Minibinder design against a Thalassospira DUF2750 protein

Target, a DUF2750 domain-containing protein (possibly a single domain of it): MSKPLNPEQCPKQSARYQSFVVRAAQWEGFWGLYHNGWLLHTSGGQTFCPVFARREDAQSWGASIQTNHVPVPITLVDAIEHIVPDWQANGVMAGVSPTPALAPVLIAPDEFAQDLLSALKSALNGNKS

Starting binder, 63 residues: SAARRMTRDERLAELIELLEERFKRSGDREAFRIYRELRKRYRRRGSLILFLGGRIMIVRRAA

Co-folded model of the target and the binder:
Amino acid sequence: MSKPLNPEQCPKQSARYQSFVVRAAQWEGFWGLYHNGWLLHTSGGQTFCPVFARREDAQSWGASIQTNHVPVPITLVDAIEHIVPDWQANGVMAGVSPTPALAPVLIAPDEFAQDLLSALKSALNGNKS
Amino acid sequence: SAARRMTRDERLAELIELLEERFKRSGDREAFRIYRELRKRYRRRGSLILFLGGRIMIVRRAA
Repeated sequence: MSKPLNPEQCPKQSARYQSFVVRAAQWEGFWGLYHNGWLLHTSGGQTFCPVFARREDAQSWGASIQTNHVPVPITLVDAIEHIVPDWQANGVMAGVSPTPALAPVLIAPDEFAQDLLSALKSALNGNKS
Repeated sequence: SAARRMTRDERLAELIELLEERFKRSGDREAFRIYRELRKRYRRRGSLILFLGGRIMIVRRAA
């Protein structure tokens, strides 16, 4: 095994992130928080857009920060066509699966899009990529 | 990786191919036939047909 196997040093190897991309690929979509635009959150000088595998997770986190934004589904097509390019143009990270107790997994927009496609390809081929 | 420096349009094309193959392999030939017919009908209007949560959905382009 020549690959790095330390999940804490590689955010894309976290169980939360991998669970998100697998489920989003299976569902062909995921959830964001919306109210006249997608919620953006800044922490530690980093701006991210929170995204969630389940509606209930979006609702719980939104309540924990007392936002008026509500859960709205995002298709993989809309994500690739519009949302990820908009994040990239505005310096916004994907903030994957925050909870009231856990910070989001921060992923660059280009990597987020690539990982969704790879998860769908893996599910189709029965292999991880 | 170099294989992943895709444009938006290239990513969309790959996504559509992957979703189409997924429908094909589902074994539901009637759903695949319906998907192909809807894709042909809505191609010009920028709509896509997606399989979300096991259901066929028609999604307008600019949501």

The target site combines hydrophobic helix residues (V77, I80, L117, L120), acidic residues (E28, D78, E81, D110) and strand residues (Y34, P73, T75). All structures and binding effects here were computed, and none was measured. Replacements always refer to the binder, and each variant was built on, and compared with, the best so far, called the working design.

1. L18F changed the first helix and L52E the strand. The starting design had no reliable pose, so neither leucine had assignable contacts. Predicted affinity fell. The variant also lacked a reliable pose, leaving no contacts to explain why.

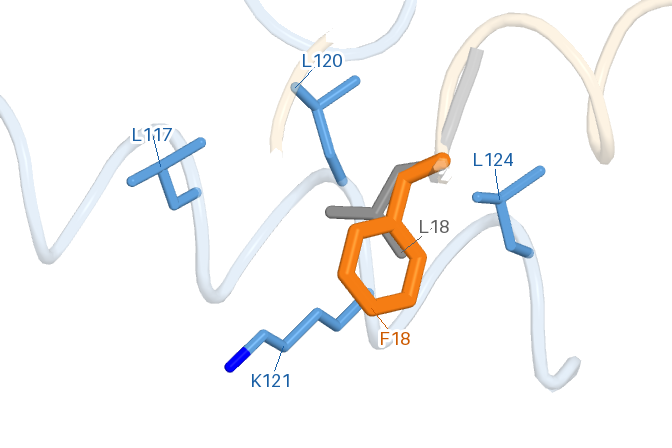
L18F near target L117, L120, K121 and L124, with the old side chain gray, the new one orange and target residues blue. These views use one predicted model apiece and draw its polar contacts as dashes; a bond that most other predictions lack is treated as absent in the text.

2. L15M, L19N and R22F all altered the first helix, whose contacts were still undefined. The variant was less likely to bind, by the model. Its placement remained uncertain, and the start was retained.

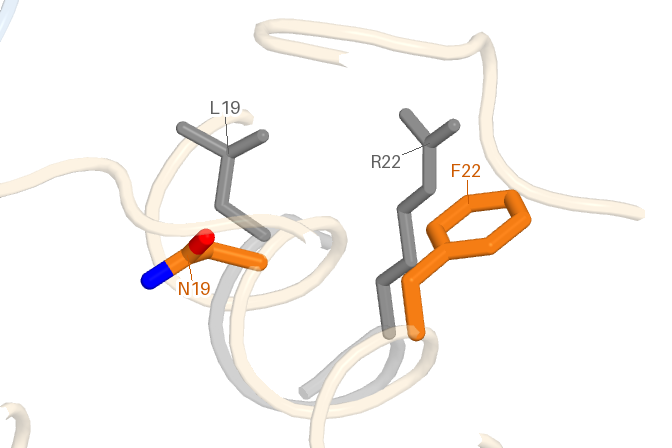
R22F and L19N, with no target residue close enough to draw.

3. E14D and F23H in the first helix accompanied L48W in the strand, again without known prior contacts. The modelled interaction got stronger, and this became the working design. A defined pose emerged, with H23 hydrogen-bonded to target E28, a bond phenylalanine cannot make. That may have helped, although D14 and W48, which made no stable contact, could also have contributed.

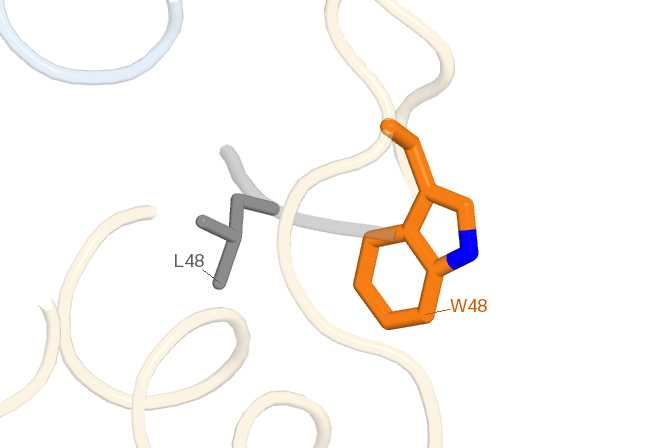
L48W, with no target residue within drawing range.

4. R11K, L12Y and S47Y came next. R11 had engaged target D110, A113 and L117, L12 had rested against target I80 and E81, and S47 had no consistent partner. Predicted affinity fell sharply. No reliable pose remained; tyrosine may have been too bulky at position 12, but its effect was not isolated.

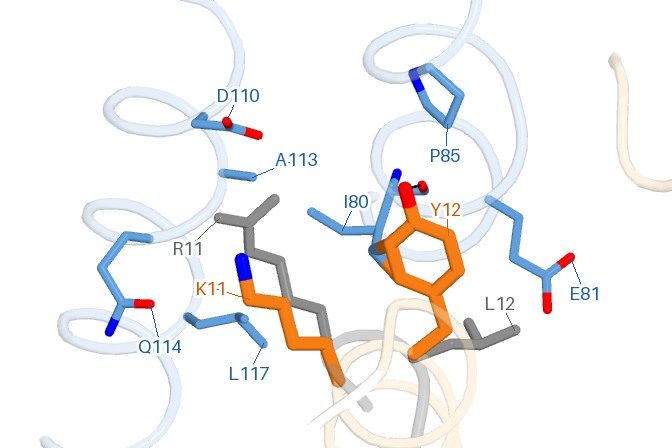
L12Y and R11K near target I80, E81, D110, A113 and L117.

5. R36L in the second helix and L50Y in the strand replaced residues without lasting target contacts. The pair was computed to be highly favorable and was carried forward. L36 packed against target V77, while Y50 lay on target P73 and T75 and hydrogen-bonded to the P73 backbone. Binder R43 also reached target H82. Covering the valine and anchoring the strand plausibly both helped.

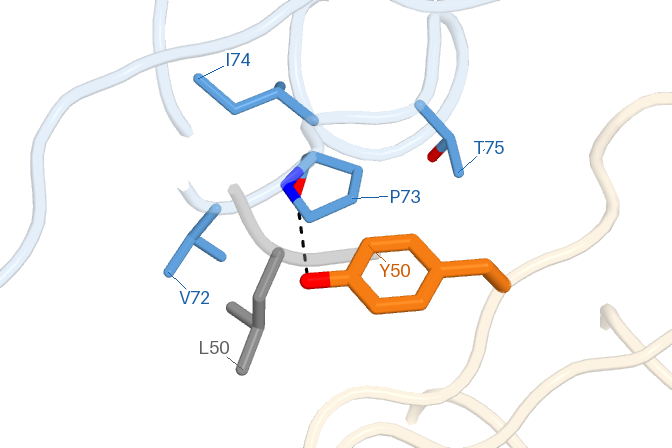
L50Y beside target V72, P73, I74 and T75.

6. R5Q, L15Y and Y35K altered three contact residues. R5 had paired with target D110, L15 had nestled among target L76, V77, I80 and L117, and Y35 had bonded to target T75 while covering V77. This variant was expected to be a much weaker binder. Its pose was unresolved, possibly through a lost salt bridge, a crowded hydrophobic patch or a charge beside the valine.

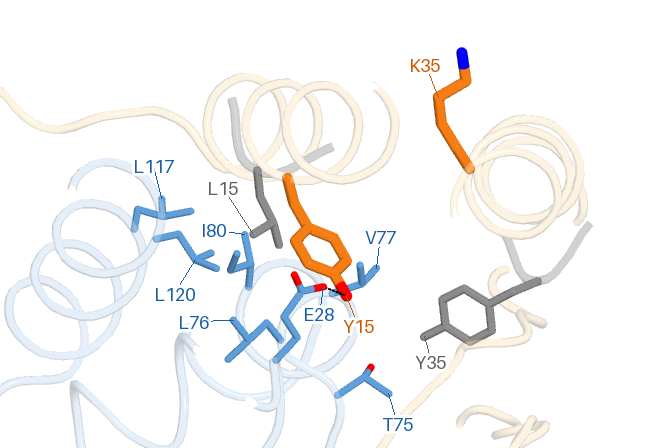
L15Y and Y35K near target T75, L76, V77, I80 and L117.

7. L18D, R43S and L52V were combined. L18 had lain against target L120, K121 and L124, R43 had bonded to target H82, and L52 had touched target W27. The modelled interaction got much weaker. No dependable pose was found. Aspartate would be costly to bury against leucines, and the other shortened side chains may have lost their reach.

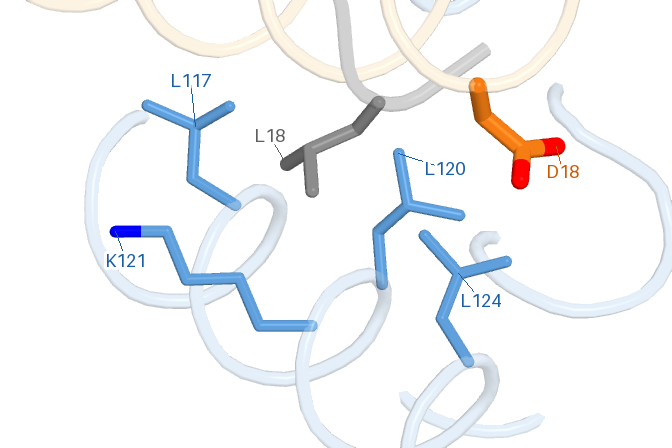
L18D beside target L117, L120, K121 and L124.

8. H23F and L52P replaced the partners of target E28 and W27, respectively. By the model, binding became far less likely. The binder could no longer be placed reliably. Phenylalanine cannot hydrogen-bond to glutamate and proline disrupts strand pairing, so either could have been responsible.

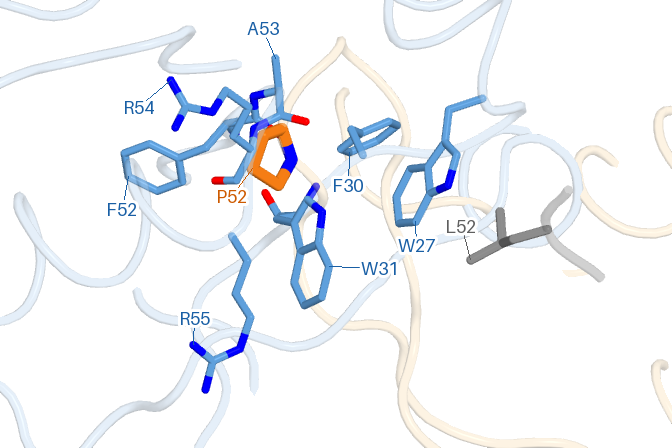
L52P with target W27, F30, W31 and their neighbors.

9. R8N and Y35H involved both helices. R8 had bonded to the target E81 backbone and packed against E81 and P85; Y35 had contacted target T75 and V77. Predicted affinity fell. N8 bonded to the target I80 backbone instead, and binder H35 had no stable contact, suggesting that the shorter side chains covered too little surface.

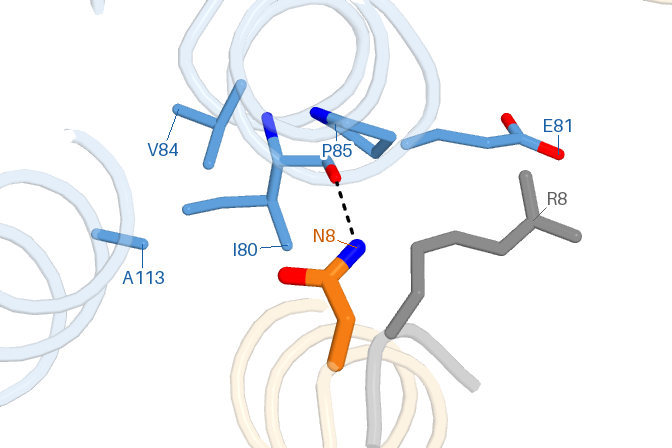
R8N near target I80, E81 and P85.

10. F32L and L52T replaced a second-helix residue that grazed target V77 and the strand residue against target W27. The combination was computed to be unfavorable. T52 still touched W27, but L32 made no lasting contact. Binder H23 gained packing against target E28, while binder R39 lost its salt bridge to target D78. These small shifts gave no clear cause.

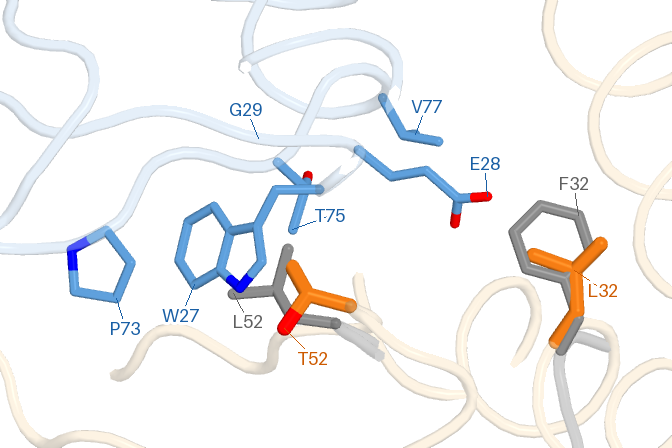
L52T and F32L near target W27, E28, T75 and V77.

11. A2P, L19W and L52Y were introduced together. Loop residue A2 had no regular partner, L19 had packed against target E28 and L120, and L52 against target W27. A far weaker binder was expected. The pose became uncertain, perhaps because the large rings did not fit where leucines had.

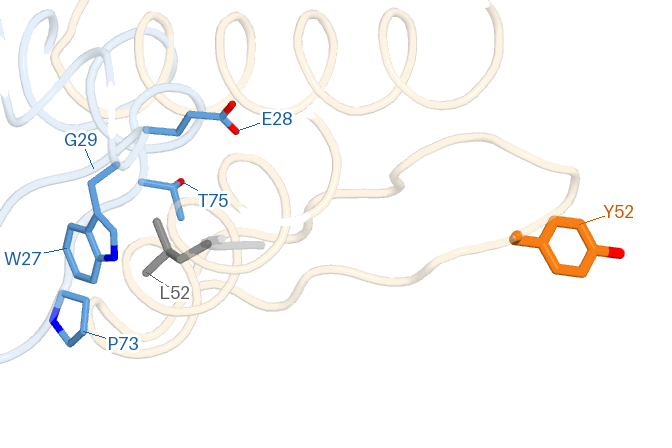
L52Y near target W27, E28, P73 and T75.

12. H23Y replaced the histidine bonded to target E28, and F51D a strand residue that brushed target E28 and T75. Predicted affinity dropped steeply. No convincing pose survived. Tyrosine can donate a hydrogen bond but may have been too long, and aspartate may have repelled E28.

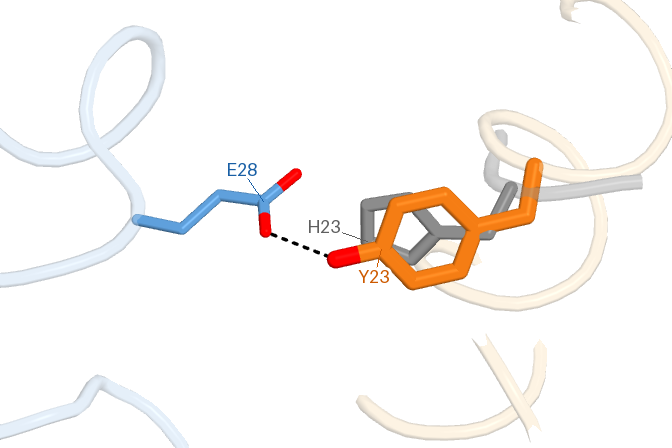
H23Y beside target E28.

13. R39E and Y50E added two acids. R39 had covered target V77 and formed salt bridges with D78 and E81; Y50 had held target P73 and T75. The result was computed to be strongly unfavorable. There was no reliable pose, consistent with repulsion from the target's acids and loss of the tyrosine anchor.

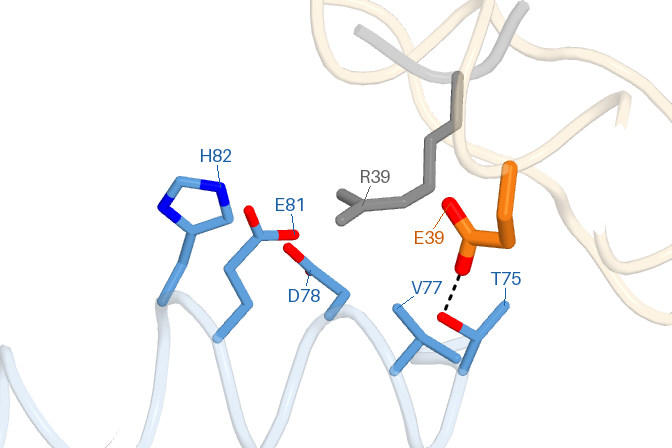
R39E near target V77, D78, E81 and H82.

14. R11K was paired with A62P and A63Q in the tail. R11 had contacted target D110, A113 and L117, whereas neither alanine had a stable partner. Predicted affinity rose, and all three were kept. K11 preserved the salt bridge and packing, P62 rested on target Y34, and the Q63 backbone bonded to target H35 and N36. The tail contacts may explain the gain, and lysine's tolerance here points toward the tyrosines in variant 4.

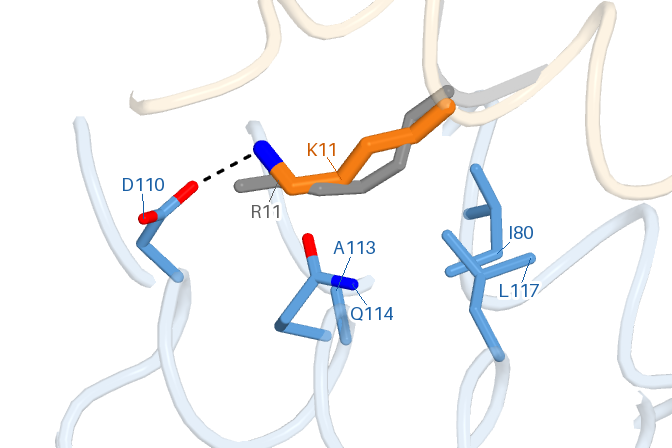
R11K near target D110, A113 and L117.

15. Y35L replaced the tyrosine against target T75 and V77, and P62Y the proline on target Y34. The modelled interaction weakened greatly. The pose shifted: L35 had no lasting contact, Y62 only skimmed target Y34 and V72, and binder W48 lost the packing it had by then acquired against target Y34, W38 and V72. Either replacement could have unseated the binder.

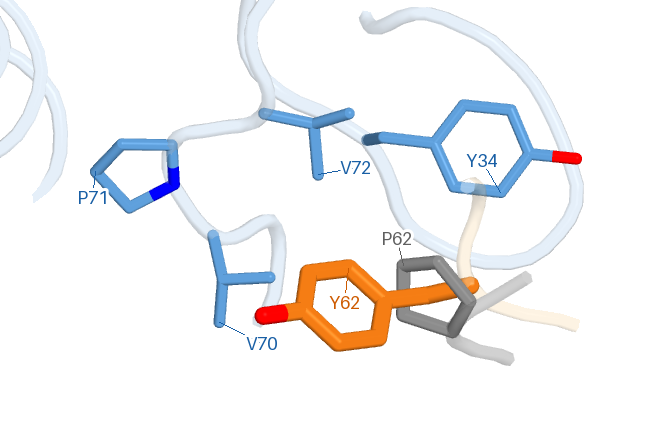
P62Y near target Y34, P71 and V72.

16. R39F replaced the arginine over target V77, D78 and E81, and I49V trimmed a strand residue that grazed D78. The variant was expected to be a stronger binder and became the working design. F39 packed against target V77, D78 and H82, V49 brushed target T75, and binder R43 formed a salt bridge with D78. Binder L52 lost a contact with target T75, and Q63 its bond to target N36. Aromatic packing, with R43 supplying the charge, probably outweighed these losses.

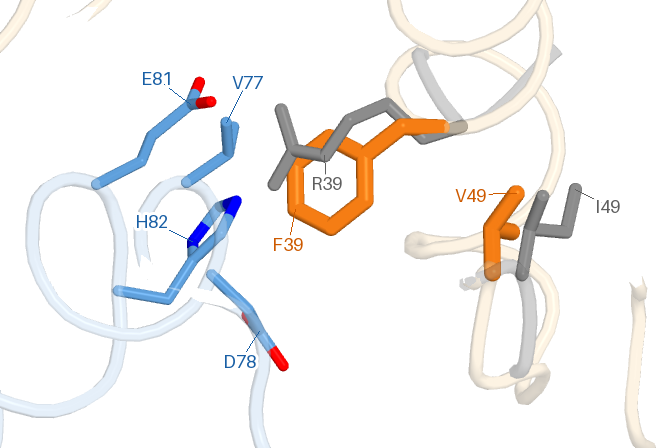
R39F and I49V near target V77, D78, E81 and H82.

17. L19I, E21W and R25H all lay in the first helix. L19 had touched target E28 and L120, E21 had no consistent partner, and R25 had bonded to the target L124 backbone. This variant was much less likely to bind, by the model. Its pose was undefined; isoleucine's branching or histidine's shorter reach may have disturbed the fit.

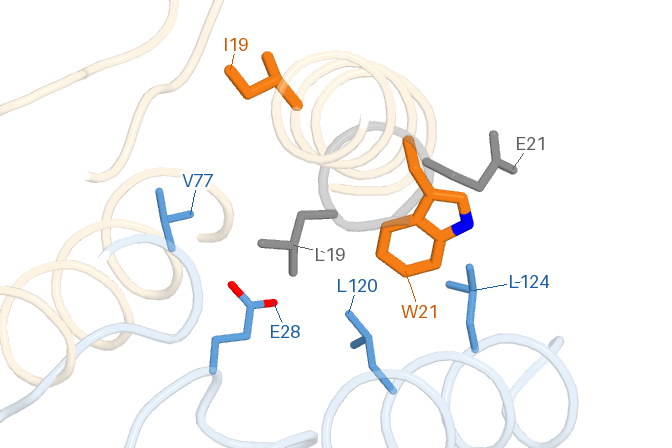
L19I and E21W near target E28, V77, L120 and L124.

Variant 16 was the best overall, with a confidently modelled interface and far higher predicted affinity than the start. It carried E14D, F23H, L48W, R36L, L50Y, R11K, A62P, A63Q, R39F and I49V.

Final sequence: SAARRMTRDEKLADLIELLEERHKRSGDREAFRIYLELFKRYRRRGSWVYFLGGRIMIVRRPQ

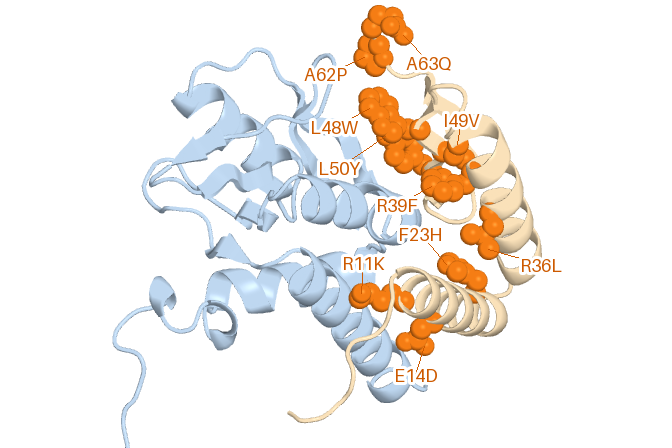
The final complex, with the target pale blue, the binder pale orange and side chains differing from the start as orange spheres.

The predictions favored leucines at binder positions 12, 15, 18 and 19, along the target surface formed by I80, L117, L120 and L124. Basic or hydrogen-bonding residues flanked them: R5 and K11 at target D110, R8 at target E81, R22 and H23 at target E28, and R25 at the target L124 backbone.

On the second helix, the model favored Y35, L36 and F39 around target V77, with R43 pairing with target D78. On the strand and tail, it favored aromatic or hydrophobic groups: W48 and P62 at target Y34, Y50 at target P73 and T75, and L52 at target W27.

The predictions argued against adding acids at binder positions 18, 39, 50 or 51, enlarging the contacting leucines, and replacing H23, Y35 or L52. Since every variant combined replacements, these single-position preferences remain inferences.